Engineer: The target is thymidylate kinase from Chromobacterium violaceum, the enzyme that phosphorylates dTMP. Its sequence is: MSSEVRRGRFITLEGIDGAGKSTHLSFIRDWLARHGVDAAFTREPGGTPLSEKIRDLLLDPGTVASLDAEALLAFAARQQHIAEVIEPALAAGRWLVSDRFTDSTYAFQGGGRGVPFERIRALEDWVQRGLQPDLTLLFDLPTEVAAGRMAGTRVPDRFEQEAADFHRRVRAAYLRRAEEAPQRIAVLDASRGIADIQADIVLHLERLLERG

Our starting design is a 74-residue minibinder: DDDDDDDIEELIDFIQDFLEENEDEMSKKQRNSAYKNLSALIELYENGDAGSEEAKEILRYLMKFVRKFYFRFF

Backbone model:
């Protein structure tokens, strides 16, 4: 007579900076706890000593790396994170909530920086071996709303245009990912009020909790 | 209408706001380096030396650092 541990659920949060993910992460943590779900919380890039070192290397202004080298390093960090944190939690029956995962790579390196999706998919297949989130909450924020939050600062016009163009491409790539995986990726309009967004989050969490 | 205006004061304000908003994403070494360079740039600006080669080098470093975070990797 053995008690089989059911595999935990894997949830990811995605979106550009300024989409309110941290507020909703706190809400999700409280909701899961209230509903008796044992959940671990993590983020990317990072979550392991190796992954943090790779993050620091990539963010160092002195690091000069090709787009391919950067993608390989990001996926090396992700592989270690899966092996050391994500997979052990899920296998132990814990849910795992990650602030960002591979959809961020498609959005930022793919859409934003121009790495073809098929090259990212090759790395995804290699590293993840079929591992995918059970639910991805995509907090979609229109580019001009994100730019409007910068309007009260003294941002140089040239930099502002570059940032807006980048975020437009990132947003388009996120939405493309959602079209490709509509059963996994829930698109939430992040320009709405916090309570309205959280009501939609609850519907998705309830469906996920009911499965299994 | 400020398409071509790179007012150094506005850039300092932007970099300061950026660092405050994103410091939790930085390592201790990165935070220390960024704030040290920002303080040095502010001092040069206040002394009327914003056009110096030292100020230009500091600004290039800080903007490269800002760009790494804005266009960062995941």
């Amino acid at each position: 007579m053995s008690s089989e541990v059911r595999r935990g659920r894997f949830i990811t949060l995605e979106g550009i900076d300024g989409a309110g993910k941290s507020t909703h992460l706190s809400f999700i943590r409280d909701w899961l706890a209230r509903h008796g779900v044992d959940a671990a919380f993590t983020r990317e890039p990072g979550g392991t000593p190796l992954s943090e070192k790779i993050r620091d290397l990539l963010l160092d202004p002195g690091t000069v790396a090709s787009l391919d080298a950067e993608a390989l390093l990001a996926f090396a960090a992700r592989q270690q994170h899966i092996a050391e944190v994500i997979e052990p939690a899920l296998a132990a029956g814990r849910w795992l909530v990650s602030d960002r995962f591979t959809d961020s790579t498609y959005a930022f390196q793919g859409g934003g920086r121009g790495v073809p999706f098929e090259r990212i998919r090759a790395l995804e297949d290699w590293v993840q071996r079929g591992l995918q989130p059970d639910l991805t909450l995509l907090f979609d924020l229109p580019t001009e709303v994100a730019a409007g939050r910068m309007a009260g600062t003294r941002v140089p016009d040239r930099f502002e245009q570059e940032a807006a163009d980048f975020h437009r491409r990132v947003r388009a790539a996120y939405l493309r990912r959602a079209e490709e995986a509509p059963q996994r990726i829930a698109v939430l309009d992040a320009s709405r009020g916090i309570a309205d967004i959280q009501a939609d989050i609850v519907l998705h969490l309830e469906r996920l909790l009911e499965r299994g | 209408d400020d398409d071509d205006d790179d007012d150094i004061e506005e850039l300092i304000d932007f970099i300061q706001d950026f660092l405050e908003e994103n410091e939790d994403e930085m390592s201790k070494k990165q935070r220390n380096s960024a704030y040290k360079n920002l303080s040095a740039l502010i001092e040069l600006y206040e002394n009327g030396d914003a056009g110096s080669e030292e100020a230009k080098e500091i600004l290039r470093y800080l903007m490269k650092f800002v760009r790494k975070f804005y266009f960062r990797f995941f």

Where does it sit?

Analyst: Its third helix and tail lie across target L58, L59, P61 and F159, reaching toward P45 and Q109, while its first helix meets R55 and the R154 to P156 loop. All structures and outcomes here are computed rather than measured, with each change judged by how a model rates the predicted interface.

Engineer: What does K64R do in the binder's third helix?

Analyst: K64R leaves predicted binding about the same. Lysine rests against target P61, while arginine keeps the charge but only grazes that proline. The starting design remains the current lead.

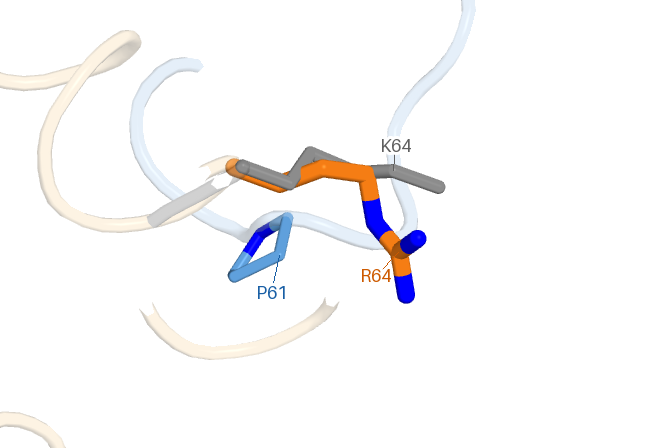
K64R beside target P61, with the old side chain gray, the new one orange and target residues blue. Dashes in these pictures mark polar contacts in a single prediction; the text counts only contacts that most of the models share.

Engineer: How about F14Y with R67Q?

Analyst: The pair is predicted to bind worse and is dropped. In the first helix, F14 lies against target R154, V155, P156 and F159; tyrosine keeps only V155. Q67 still touches target F159 but loses arginine's salt bridge to E162. Either loss could be responsible.

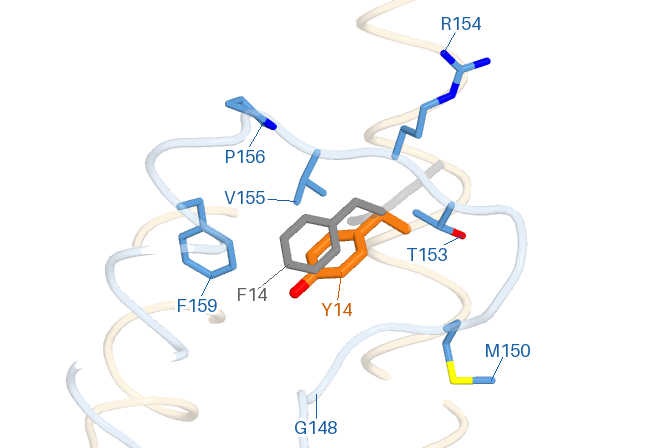
F14Y near target R154, V155, P156 and F159.

Engineer: And Y70F with F74W?

Analyst: Predicted affinity holds steady, so neither is kept. Binder F70 retains the tyrosine's contacts with target M150 and F159 and adds A163. At the tail, tryptophan keeps target P45 but trades R100, S104, F108 and backbone hydrogen bonds to T105 and Q109 for E44 and A74. The two effects could be small or could cancel.

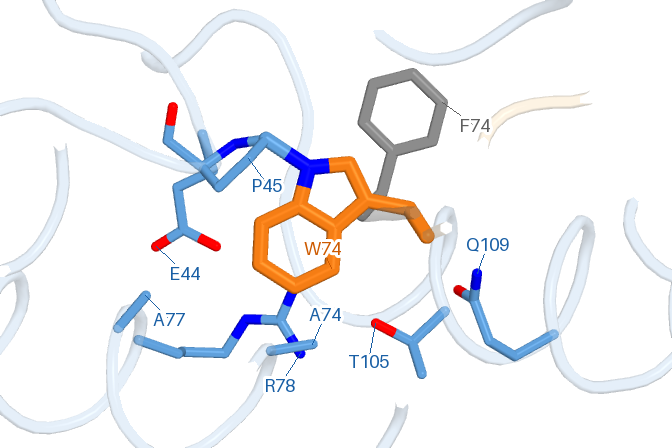
F74W among target E44, P45, A74, T105 and Q109.

Engineer: What about D3S, near the binder's N-terminus?

Analyst: D3S makes no appreciable predicted difference. Neither side chain holds a steady contact with the target, and the current lead stays.

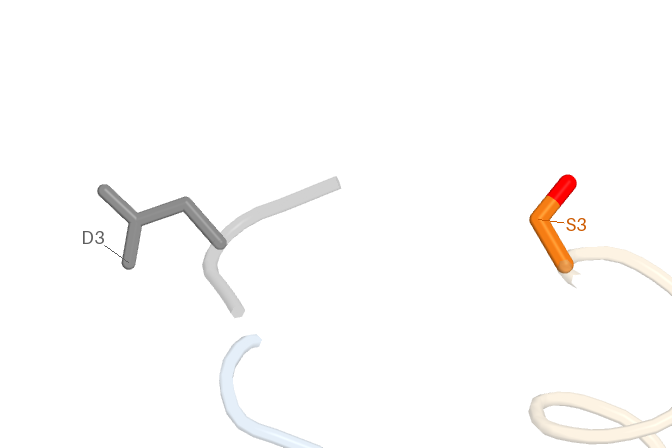
D3S, with the old binder laid onto the new pose and no target residue close enough to draw.

Engineer: What happens with E25Q in the first helix?

Analyst: It is predicted to bind about as well. Glutamine gives up the salt bridge to target R55 but preserves the backbone hydrogen bond to it, suggesting that the charge is dispensable. We keep glutamate.

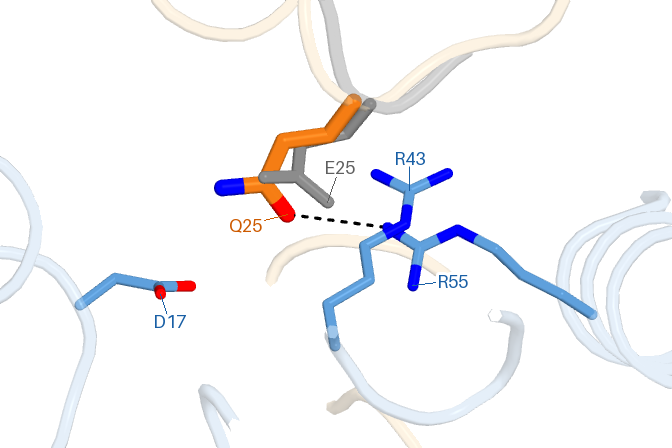
E25Q near target D17, R43 and R55.

Engineer: And D3I?

Analyst: Predicted binding is essentially unchanged. Isoleucine is hydrophobic, but like aspartate it finds no lasting partner on the target, so it is not adopted.

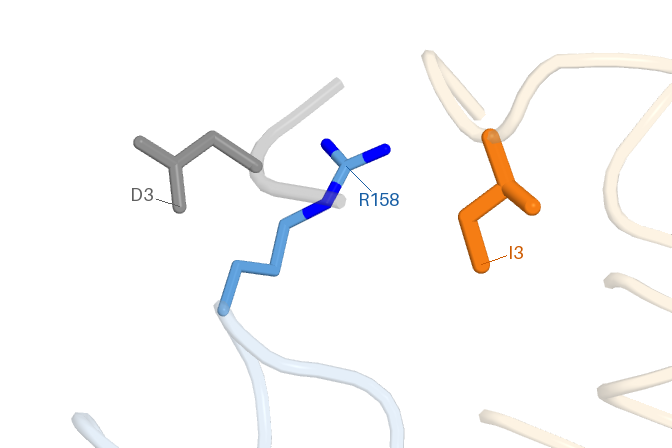
D3I near target R158, with the old binder laid onto the new pose.

Engineer: How does D4H with E10L fare?

Analyst: That variant is predicted to be neutral and is set aside. Binder position 4 has no stable target contact either way. L10 settles against target R154, which glutamate only brushed, but the pair gains nothing overall.

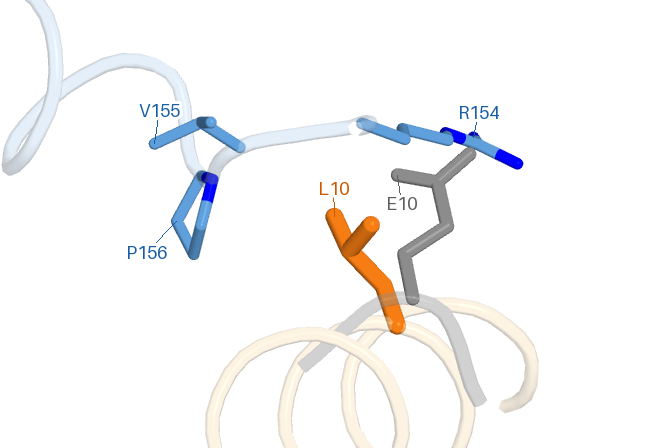
E10L beside target R154, V155 and P156.

Engineer: What about D3E with D17Y, both on the binder?

Analyst: Again, predicted affinity stays level. Position 3 still has no steady partner, while Y17 leans on target T153, which aspartate scarcely reached. Extra contact along this edge seems to add little, and the starting design still leads.

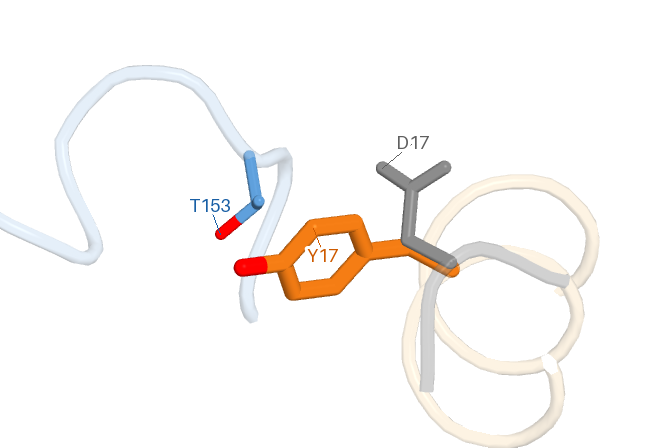
Binder D17Y beside target T153.

Engineer: What does R72L do at the end of the third helix?

Analyst: R72L is predicted to boost binding and becomes the current lead. Arginine forms a salt bridge with target D17 but also sits near the positive R55. Leucine nestles against target L58, E70 and R113, preserving the backbone hydrogen bond to Q109. The tail shifts too, with binder F74 leaving target R100 and gaining R55 and L59. Nonpolar packing and relief from repulsion probably outweigh the lost salt bridge.

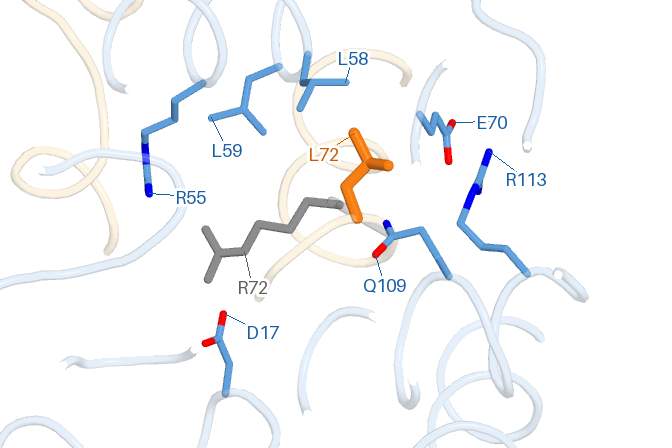
R72L among target D17, R55, L58, E70, Q109 and R113.

Engineer: On that background, what about K68R?

Analyst: K68R brings a predicted loss, so lysine stays. Lysine hydrogen-bonds to the backbone of target L58 and T63 while lying against L59. Arginine keeps the L58 and L59 contacts but misses T63. The charge is the same, so lysine's compact tip likely fits this backbone better than a broad guanidinium group.

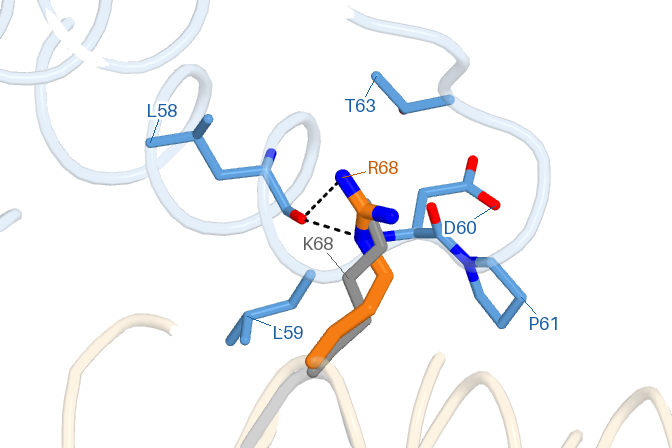
K68R beside target L58, L59, D60, P61 and T63.

Engineer: And Y61E, earlier in that helix?

Analyst: Predicted affinity falls, and the change is discarded. The tyrosine ring rests on target P61, whereas glutamate hardly reaches it. Binder F73 also loses target P45, and F74 loses R55 and L59. Aromatic rings pack well on proline, and this one may help seat the whole helix and tail.

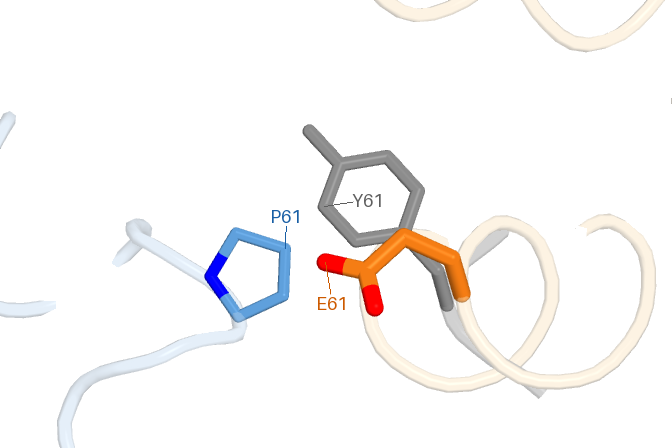
Binder Y61E beside target P61.

Engineer: What happens with F73L in the tail?

Analyst: F73L is predicted to bind much like the current lead and is not kept. Phenylalanine touches target P45 and L58, with a backbone hydrogen bond to R100. Leucine touches P45 and L59 and lacks that bond. The ring itself seems unnecessary.

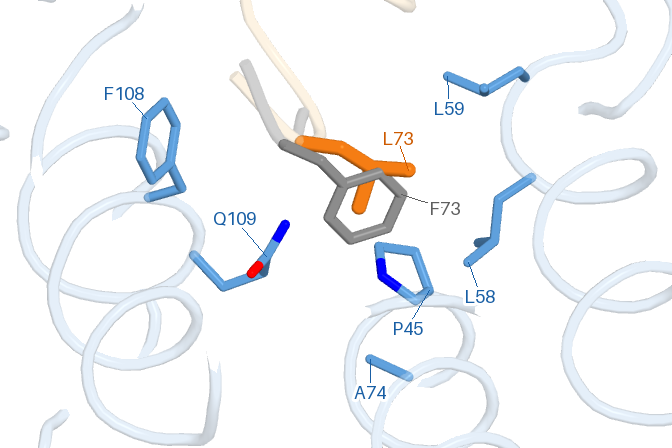
F73L near target P45, L58 and L59.

Engineer: What about F14E?

Analyst: It is predicted to diminish binding, so phenylalanine stays. Of the ring's four target partners, glutamate retains only P156. It hydrogen-bonds to the backbone of target D157 but brings two negative charges together. Binder D13 also loses a salt bridge to target R154, and binder Y70 loses F159. Lost packing and repulsion probably both contribute, which fits the earlier F14Y pair, where packing also shrank.

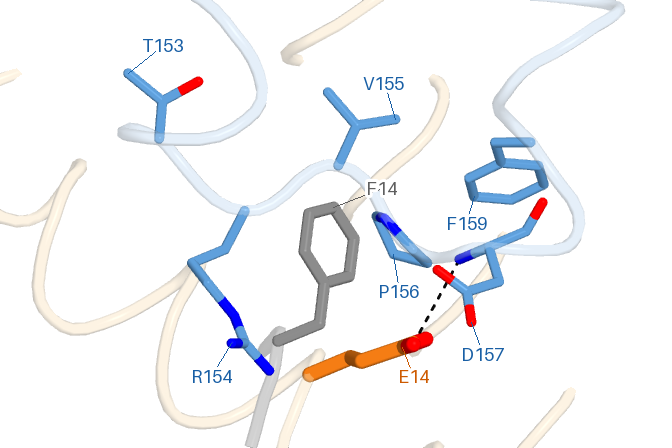
F14E beside target R154, V155, P156, D157 and F159.

Engineer: And F73G?

Analyst: F73G gives a predicted gain and joins R72L in the current lead. Glycine gives up the packing on target P45 and L58 but keeps the backbone hydrogen bond to R100, while binder K68 gains contact with target D60 and P61. Since leucine brought no benefit, glycine's flexibility or lack of a side chain may be what lets the neighbours settle.

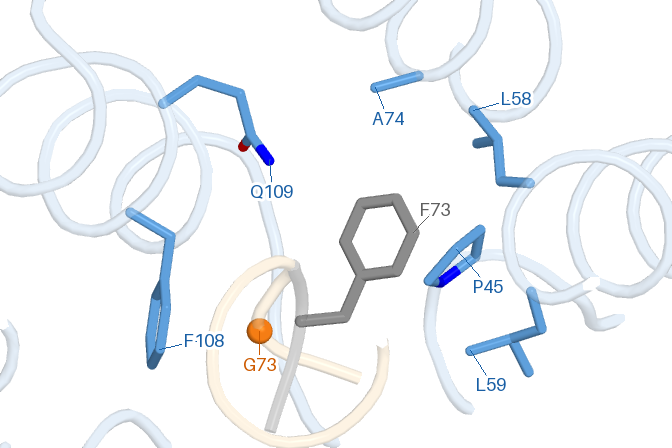
F73G near target P45, L58 and L59.

Engineer: How does Y61W with F65L do?

Analyst: The pair is predicted to bind better, and both changes are carried forward. Both positions lie against target P61 before and after, while binder R67 loses its contact with target F159. These contacts do not explain the gain. A larger ring beside a smaller leucine might fit the proline more closely, but neither change can be credited alone.

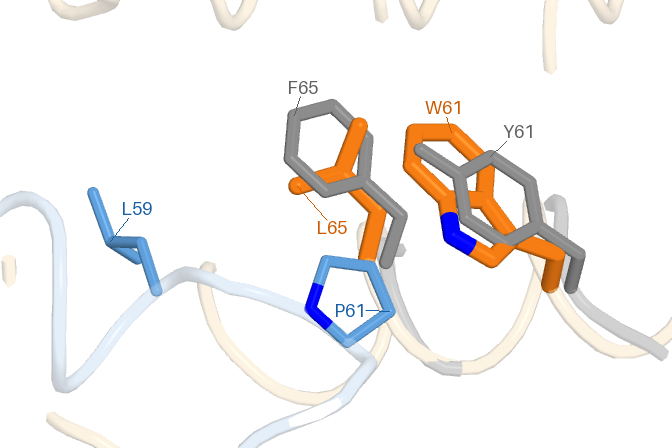
Y61W and F65L beside target L59 and P61.

Engineer: Which design comes out best overall?

Analyst: The one carrying Y61W, F65L, R72L and F73G. It has a confidently modelled interface and a large predicted gain over the start. Its sequence is: DDDDDDDIEELIDFIQDFLEENEDEMSKKQRNSAYKNLSALIELYENGDAGSEEAKEILRWLMKLVRKFYFLGF

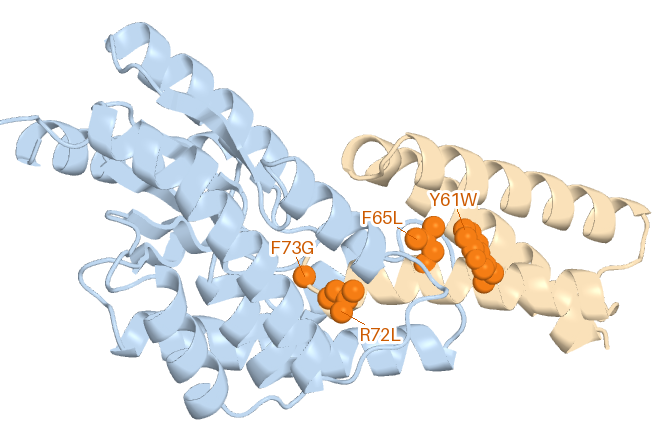
The final complex, with the target pale blue, the binder pale orange and side chains that differ from the start as orange spheres.

Engineer: So what does this target want from a binder?

Analyst: The predictions favor hydrophobic cover on two patches. At target P61 and L59, that means an aromatic at binder position 61, with L65 and F69 alongside. Around target F159, it means F14, V66, Y70 and F71, with R67 pairing with target E162, though of these only F14 was changed alone.

They also favor lysine at binder 68 to reach the target backbone, leucine at 72 against target L58, and glycine at 73, followed by F74 against target P45 and L59. They disfavor glutamate at 14 or 61 and arginine at 68 or 72. Changes at the N-terminus, or extra packing from positions 10 and 17, bring no predicted benefit.